Antibody Fv designs against a bacterial GNAT family acetyltransferase

The target was a bacterial protein annotated as a GNAT family acetyltransferase, possibly a single domain of it. Its site combined hydrophobic strand residues, an aromatic loop, a tyrosine-bearing helix and several basic side chains.

Target sequence: MNQKIIGFHQDEANDWVADLACGHTRHVRHQPPWFNRPWVVTPEGRQQYLGYELFCKTCAELTPP

Starting Fv: VH: DVQLQESGPGLVKPSQSLSLTCTVTGYSITWDGFWNWIRQFPGNELEWMGYISDGGTIHYNPSLKSRISITRDTSKNQFFLQLNPVTTEDTATYYCARMDTFILLFDYWGQGTLVTVSA VL: DIKMTQSPSLMSASPGEKVTMTCSASSSVSYVYWYQQKPRSSPKPWIYLTSNLASGVPARFSGSGSGTSYSLTISSMEAEDAATYYCQQNDQMPATFGAGTKLEIK

Modelled complex:
Amino acid sequence: MNQKIIGFHQDEANDWVADLACGHTRHVRHQPPWFNRPWVVTPEGRQQYLGYELFCKTCAELTPP
Amino acid sequence: DVQLQESGPGLVKPSQSLSLTCTVTGYSITWDGFWNWIRQFPGNELEWMGYISDGGTIHYNPSLKSRISITRDTSKNQFFLQLNPVTTEDTATYYCARMDTFILLFDYWGQGTLVTVSA
Amino acid sequence: DIKMTQSPSLMSASPGEKVTMTCSASSSVSYVYWYQQKPRSSPKPWIYLTSNLASGVPARFSGSGSGTSYSLTISSMEAEDAATYYCQQNDQMPATFGAGTKLEIK
Repeated sequence: MNQKIIGFHQDEANDWVADLACGHTRHVRHQPPWFNRPWVVTPEGRQQYLGYELFCKTCAELTPP
Repeated sequence: DVQLQESGPGLVKPSQSLSLTCTVTGYSITWDGFWNWIRQFPGNELEWMGYISDGGTIHYNPSLKSRISITRDTSKNQFFLQLNPVTTEDTATYYCARMDTFILLFDYWGQGTLVTVSA
Repeated sequence: DIKMTQSPSLMSASPGEKVTMTCSASSSVSYVYWYQQKPRSSPKPWIYLTSNLASGVPARFSGSGSGTSYSLTISSMEAEDAATYYCQQNDQMPATFGAGTKLEIK
């Protein structure tokens, strides 16, 4: 389920979290080699990604067959 | 470091079953990820076959749904492909690949294994 | 299924030339992905979400496009760029790939 990124915030550990239009959130980490999302670490990168429609795994798991 | 490696027989007879194993190291298949099989035909055309998610949910290419099975063994950190029955048209190089579950990039691929279907 | 059509199927470029190849989707997609493949090697992630370079990809590469029309550009060809490039979409299941553009060095 693709959902628009409408914002970002940091959690208690200062990790970045994407706010999705569906109301769900998604941690977005840049931690090579496991997670490669270098755009999230700068304000410019986060601004670029506002409005992107990315996969919401939570929506996909909640949708019944 | 995240690595995937395919293994299995390189030669299969028509009407029999093709079975492959993908062994993953440096990352658990139960951690965030979609675990895919992708094949490349002679002539280089790529076909996505299906995936099993980190939670065990399965999705297949509809073109293969009657013949394909994807399973996993989390204790061995492996996932598997079965294709049954096969014909010579199933001759291809078979890859396993991880897909990032947010941006949907196939970010890690195995080296590929050639499977020839021949009498 | 969304058909991804790549053009040209084969092209050559001299060192320093600008290279542009195209990828056309049979219906509108939100993003396109690109993979580089060299002989006897697996595809490598190259460009994701239309315009973002994967890790280790040289800055001379760029991606652009929207709707049904997308492109990959090399601002200045280098010998190591000779490879086959595949575009791919995830907008509709099943995921589908283009047939590839083979890029050779002159």

Binder residues are marked HC (heavy chain) or LC (light chain) and numbered sequentially along each chain; unmarked residues belong to the target. All structures and binding effects here were computed, not measured. Each design was compared with the parent sequence, the best up to that point.

Design 1. HC Y27F with LC N52D was predicted to be helpful. In CDR-H1, tyrosine had rested against W34, whereas phenylalanine also reached F35, and HC D32 gained contact with F35 too. In CDR-L2, aspartate kept asparagine's hydrogen bonds to Q48 and Y49 and added packing against Y49. Closer contact with these aromatic rings may explain the gain, though neither mutation was isolated. Both entered the parent sequence.

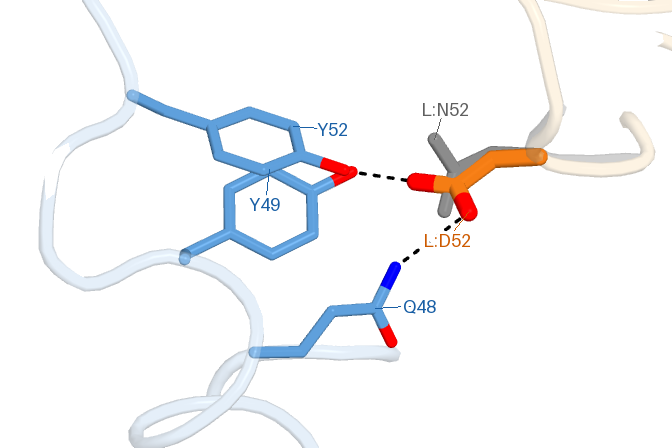
LC N52D beside Q48, Y49 and Y52, with the old side chain gray, the new one orange and target residues blue. Throughout, dashed lines are the polar contacts of just the one model drawn; the text goes by what most predictions agree on, which may be fewer bonds.

Design 2. HC F27W with HC D100S was predicted to be very harmful, and the complex could not be modelled reliably. Tryptophan may have been too bulky beside W34 and F35, while serine removed the CDR-H3 charge that had paired with R37. Either could have been responsible.

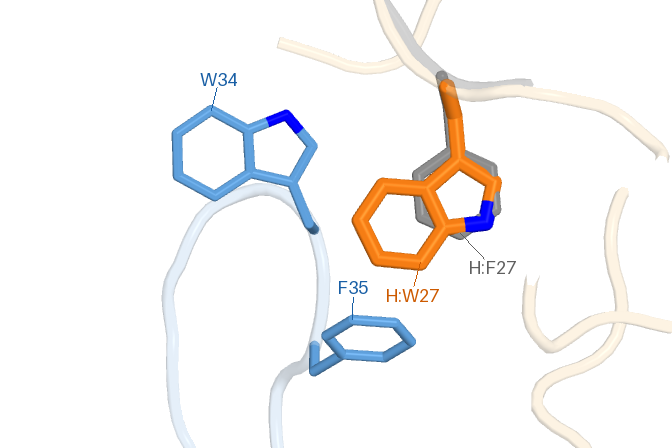
HC F27W near W34 and F35, overlaid on the parent's pose.

Design 3. HC F102I was predicted to be harmless, with no real gain. This CDR-H3 phenylalanine had lain among I5, A18, L20, R26, V28, W39, L54 and F55, hydrogen bonding backbone to backbone with F55. Isoleucine touched R26, V28, R37 and L54, and its backbone bonded to Y52 instead. HC F34 and HC L104 lost F55, LC Y31 lost its bond to E53, and LC Y48 gained W39. A smaller hydrophobic residue apparently fitted through rearrangement, but the parent sequence kept phenylalanine.

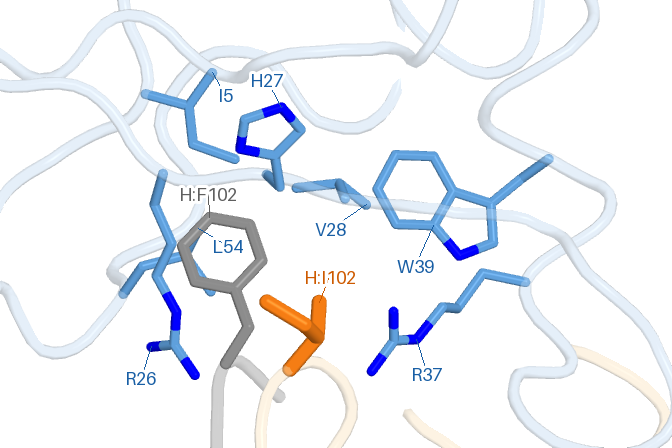
HC F102I among I5, R26, V28, R37, W39 and L54.

Design 4. On its own, HC D32G was predicted to be severely harmful, leaving no dependable pose. The CDR-H1 aspartate had formed salt bridges with R26, R37 and K57 and touched F35. Glycine probably left this basic cluster short of a partner and may also have loosened the loop.

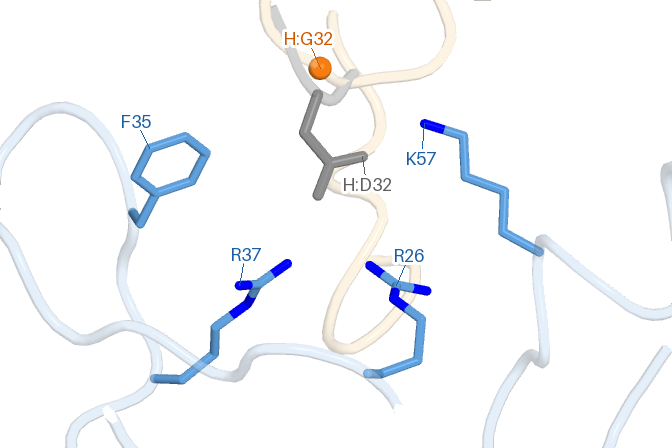
HC D32G with R26, F35, R37 and K57, overlaid on the parent's pose.

Design 5. Combining HC F102Y and HC L104S was predicted to be very harmful. Tyrosine added a hydroxyl in largely hydrophobic surroundings, and serine removed the leucine that had leaned on F55. The Fv's placement became uncertain, plausibly because CDR-H3 was more polar at either or both positions.

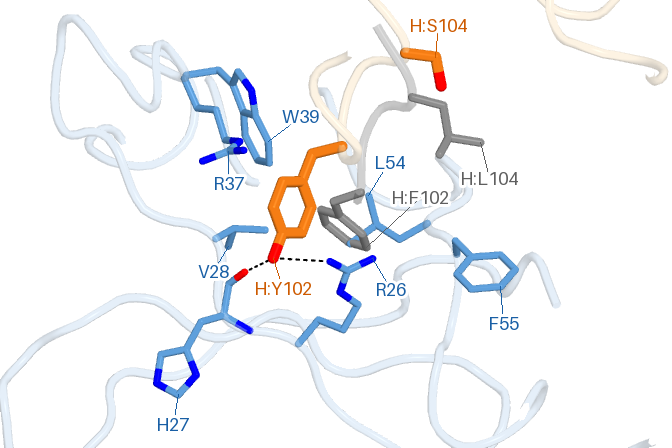
HC F102Y and HC L104S near R26, V28, W39, L54 and F55.

Design 6. HC D100N with LC S51A was predicted to be highly harmful, with no trustworthy binding geometry. Asparagine resembles aspartate in shape but cannot form its salt bridge with R37. LC S51 had only grazed Y52, so the lost charge was the likelier cause, although the pairing left that unproven.

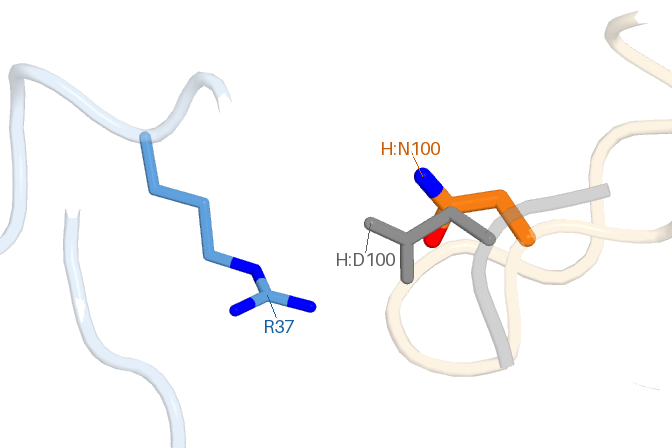
HC D100N beside R37.

Design 7. For HC F102W with LC S51V, the prediction was again very harmful, and no clear pose emerged. The larger indole may have overfilled the space between I5, V28 and L54. Valine also added bulk at the edge of the interface near Y52, so the effects could not be separated.

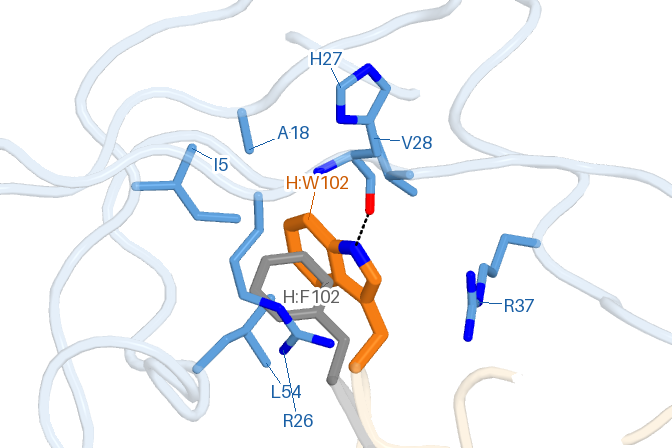
HC F102W among I5, A18, R26, V28, R37 and L54.

Design 8. HC R98N together with HC T101Q was predicted to be severely harmful. At the base of CDR-H3, arginine had hydrogen bonded to the W34 backbone, while threonine had bonded to R26 through both backbone and side chain. Asparagine may have been too short or glutamine too long, but the modelled complex was too uncertain to tell.

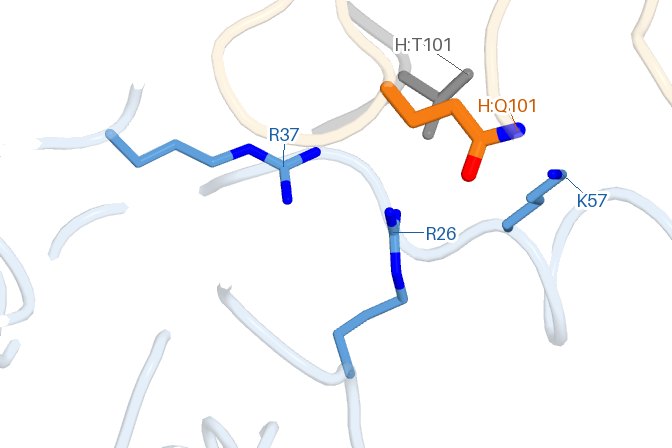
HC T101Q near R26, R37 and K57, overlaid on the parent's pose.

Design 9. The single mutation HC T101D was predicted to be helpful. Threonine's hydrogen bonds to R26 gave way to salt bridges with R26, R37 and K57. HC D32 lost its bridge to R37, but a short acidic side chain facing the whole basic cluster apparently outweighed that. This design became the parent sequence.

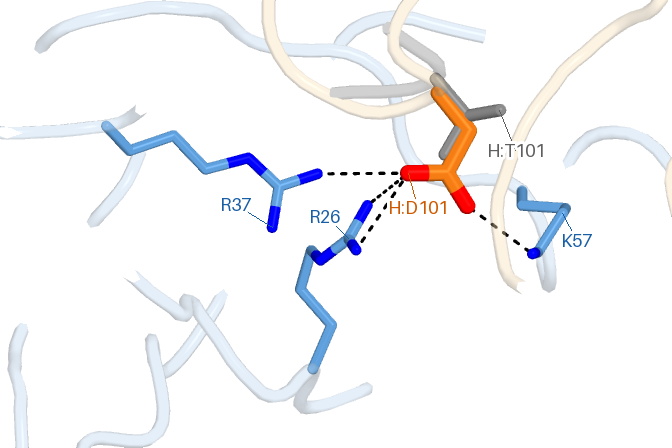
HC T101D with R26, R37 and K57.

Design 10. HC T57D with HC D100S was predicted to be very harmful, yielding no credible pose. HC T57, in CDR-H2, had made no consistent contact with the target, whereas serine again removed a salt bridge to R37. This strengthened the case for HC D100, though the new aspartate could have done damage of its own.

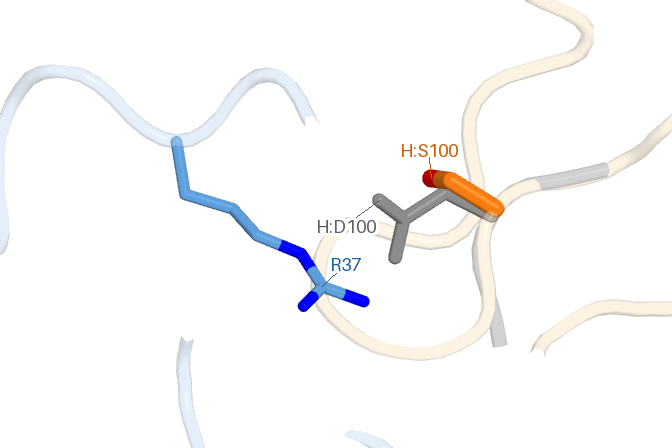
HC D100S beside R37, overlaid on the parent's pose.

Design 11. Pairing HC D101E with HC F102Y was predicted to be highly harmful, and the binding mode was left unresolved. Glutamate kept the charge but lengthened the side chain facing R26, R37 and K57. Tyrosine again brought a hydroxyl to the hydrophobic patch and had also featured in design 5, so glutamate could not be judged separately.

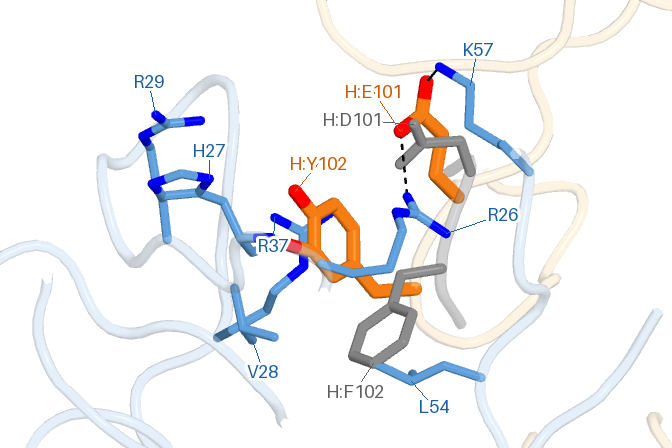
HC F102Y and HC D101E near R26, V28, R37, L54 and K57.

Design 12. HC F102W alone was predicted to be very harmful, with no reliable placement of the Fv. Tryptophan thus needed no second mutation to upset the contacts around I5, L20, V28 and L54. Since isoleucine had been tolerated and both tyrosine designs had fared badly, phenylalanine seemed near the size limit.

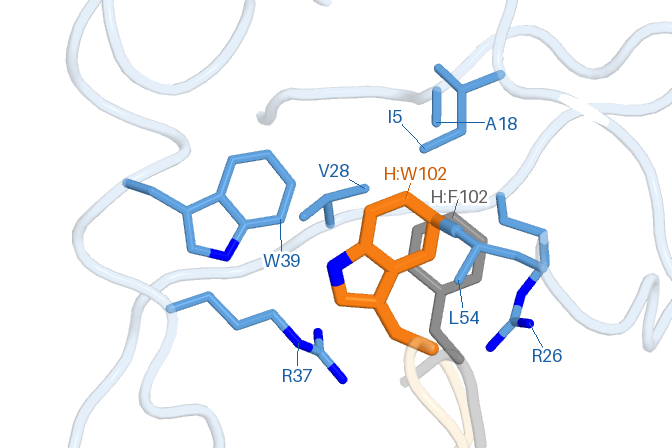
HC F102W surrounded by I5, A18, R26, V28, W39 and L54.

Design 13. HC D101S with LC T50A was predicted to be harmful, though less drastically. Serine hydrogen bonded to R26 as the original threonine had, giving up the salt bridges with R26, R37 and K57. LC position 50 had no lasting target contact before or after, so the missing charge probably explained the decline.

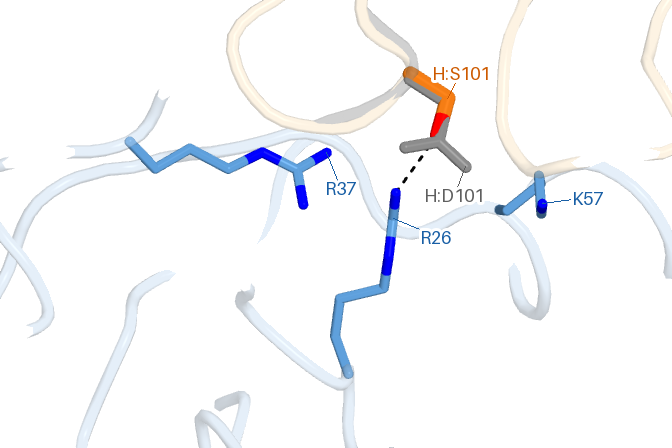
HC D101S with R26, R37 and K57.

Design 14. Together, HC D54H and HC Y108T were predicted to be severely harmful. Histidine removed the CDR-H2 carboxylate that had paired with K57, and threonine was probably too short to replace tyrosine's hydrogen bond to the P33 backbone. No convincing pose remained, and either loss might have been the cause.

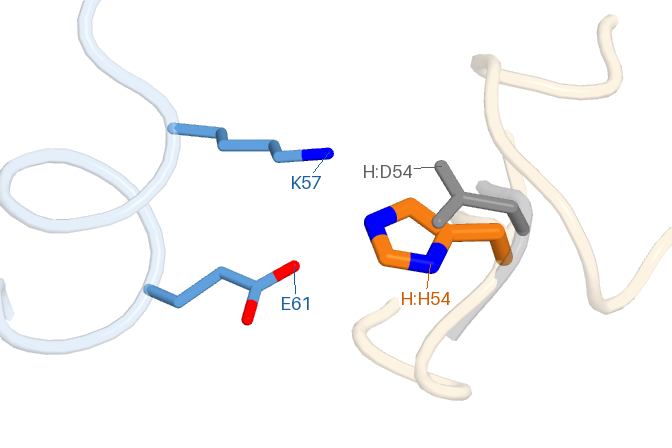
HC D54H near K57 and E61.

Design 15. HC I103P with LC D52N was predicted to be very harmful, leaving the complex poorly defined. Isoleucine had only brushed N36, W39 and L54, while the aspartate had hydrogen bonded to Y49. Asparagine had made that bond in the starting Fv, so the likelier cause was proline distorting the CDR-H3 backbone next to HC F102.

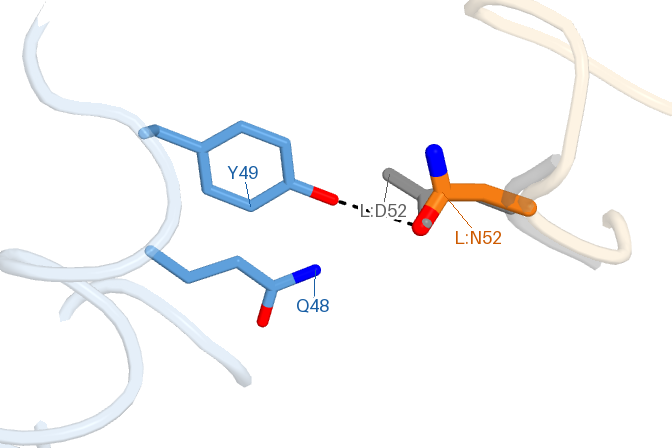
LC D52N beside Q48 and Y49.

Design 16. By itself, HC L104F was predicted to be highly harmful. Leucine had nestled against F55, but with phenylalanine there the Fv could not be placed with confidence. The side chain remained hydrophobic, which suggested that the larger, flat ring was a poor fit.

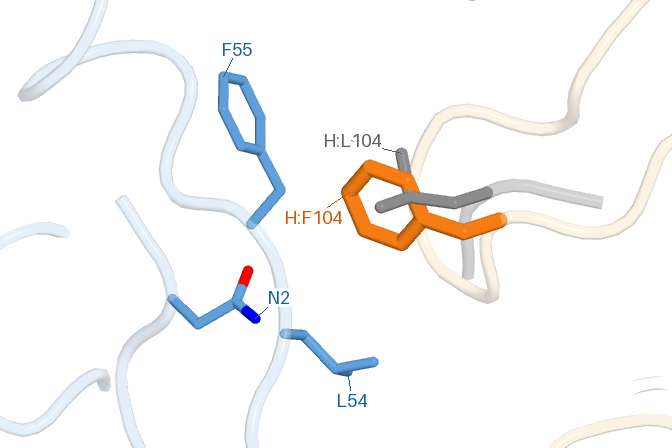
HC L104F near N2, L54 and F55.

Design 17. HC R98M with LC D52R was predicted to be very harmful, although a pose was retained. Methionine lost arginine's hydrogen bond to the W34 backbone. The new LC arginine bonded to Q48 and lay against Y49, replacing aspartate's bond to Y49. HC V2 lost W34, HC D101 lost R37 and HC F102 lost W39. New contacts from HC W31 to W34 and LC Y31 to E53 apparently did not compensate, and neither mutation could be blamed alone.

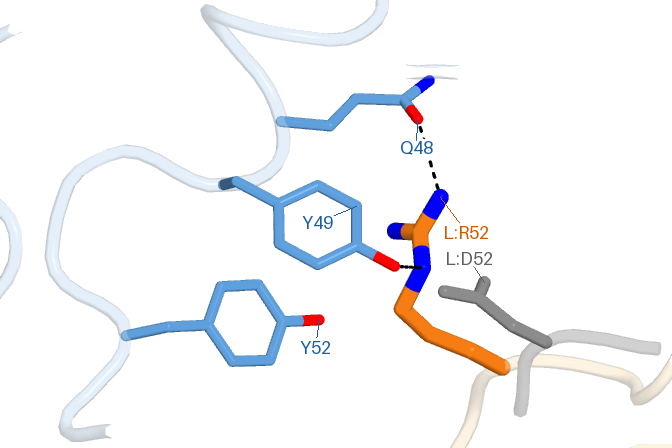
LC D52R with Q48, Y49 and Y52.

The best overall was design 9, carrying HC Y27F, HC T101D and LC N52D. It was predicted to bind much better than the starting Fv, with moderate confidence in the modelled interface.

Final Fv: VH: DVQLQESGPGLVKPSQSLSLTCTVTGFSITWDGFWNWIRQFPGNELEWMGYISDGGTIHYNPSLKSRISITRDTSKNQFFLQLNPVTTEDTATYYCARMDDFILLFDYWGQGTLVTVSA VL: DIKMTQSPSLMSASPGEKVTMTCSASSSVSYVYWYQQKPRSSPKPWIYLTSDLASGVPARFSGSGSGTSYSLTISSMEAEDAATYYCQQNDQMPATFGAGTKLEIK

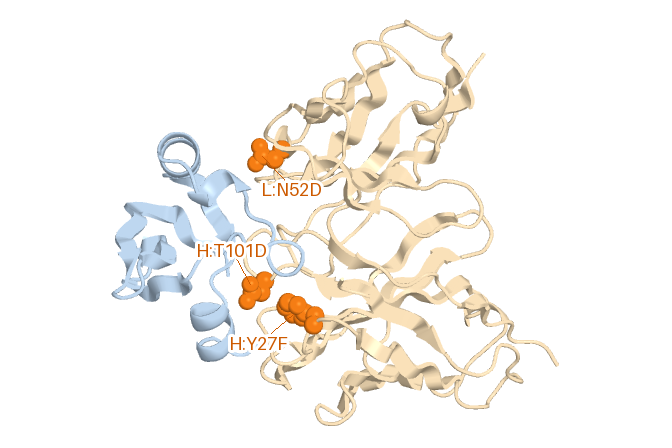
The final complex, with the target pale blue, the binder pale orange and side chains that differ from the start as orange spheres.

The predictions favored acidic side chains facing R26, R37 and K57. Aspartates at HC 32 and 101 had direct support from single mutations, while HC D100 and HC D54 were supported only by paired ones. The hydrophobic patch around V28, L54 and F55 suited phenylalanine or isoleucine at HC 102 and leucine at HC 104. At the P33 to F35 loop, the favored design had HC F27 against the aromatic rings and HC R98 and HC Y108 bonding to the backbone. On the other chain, LC Y31, LC L49 and LC D52 covered the region from Y49 to L54.

The changes the predictions most clearly argued against were removing those aspartates, tryptophan at HC 102 and phenylalanine at HC 104. Tyrosine at HC 102, proline at HC 103 and replacement of HC R98 also looked unfavorable, though each was seen only alongside another mutation.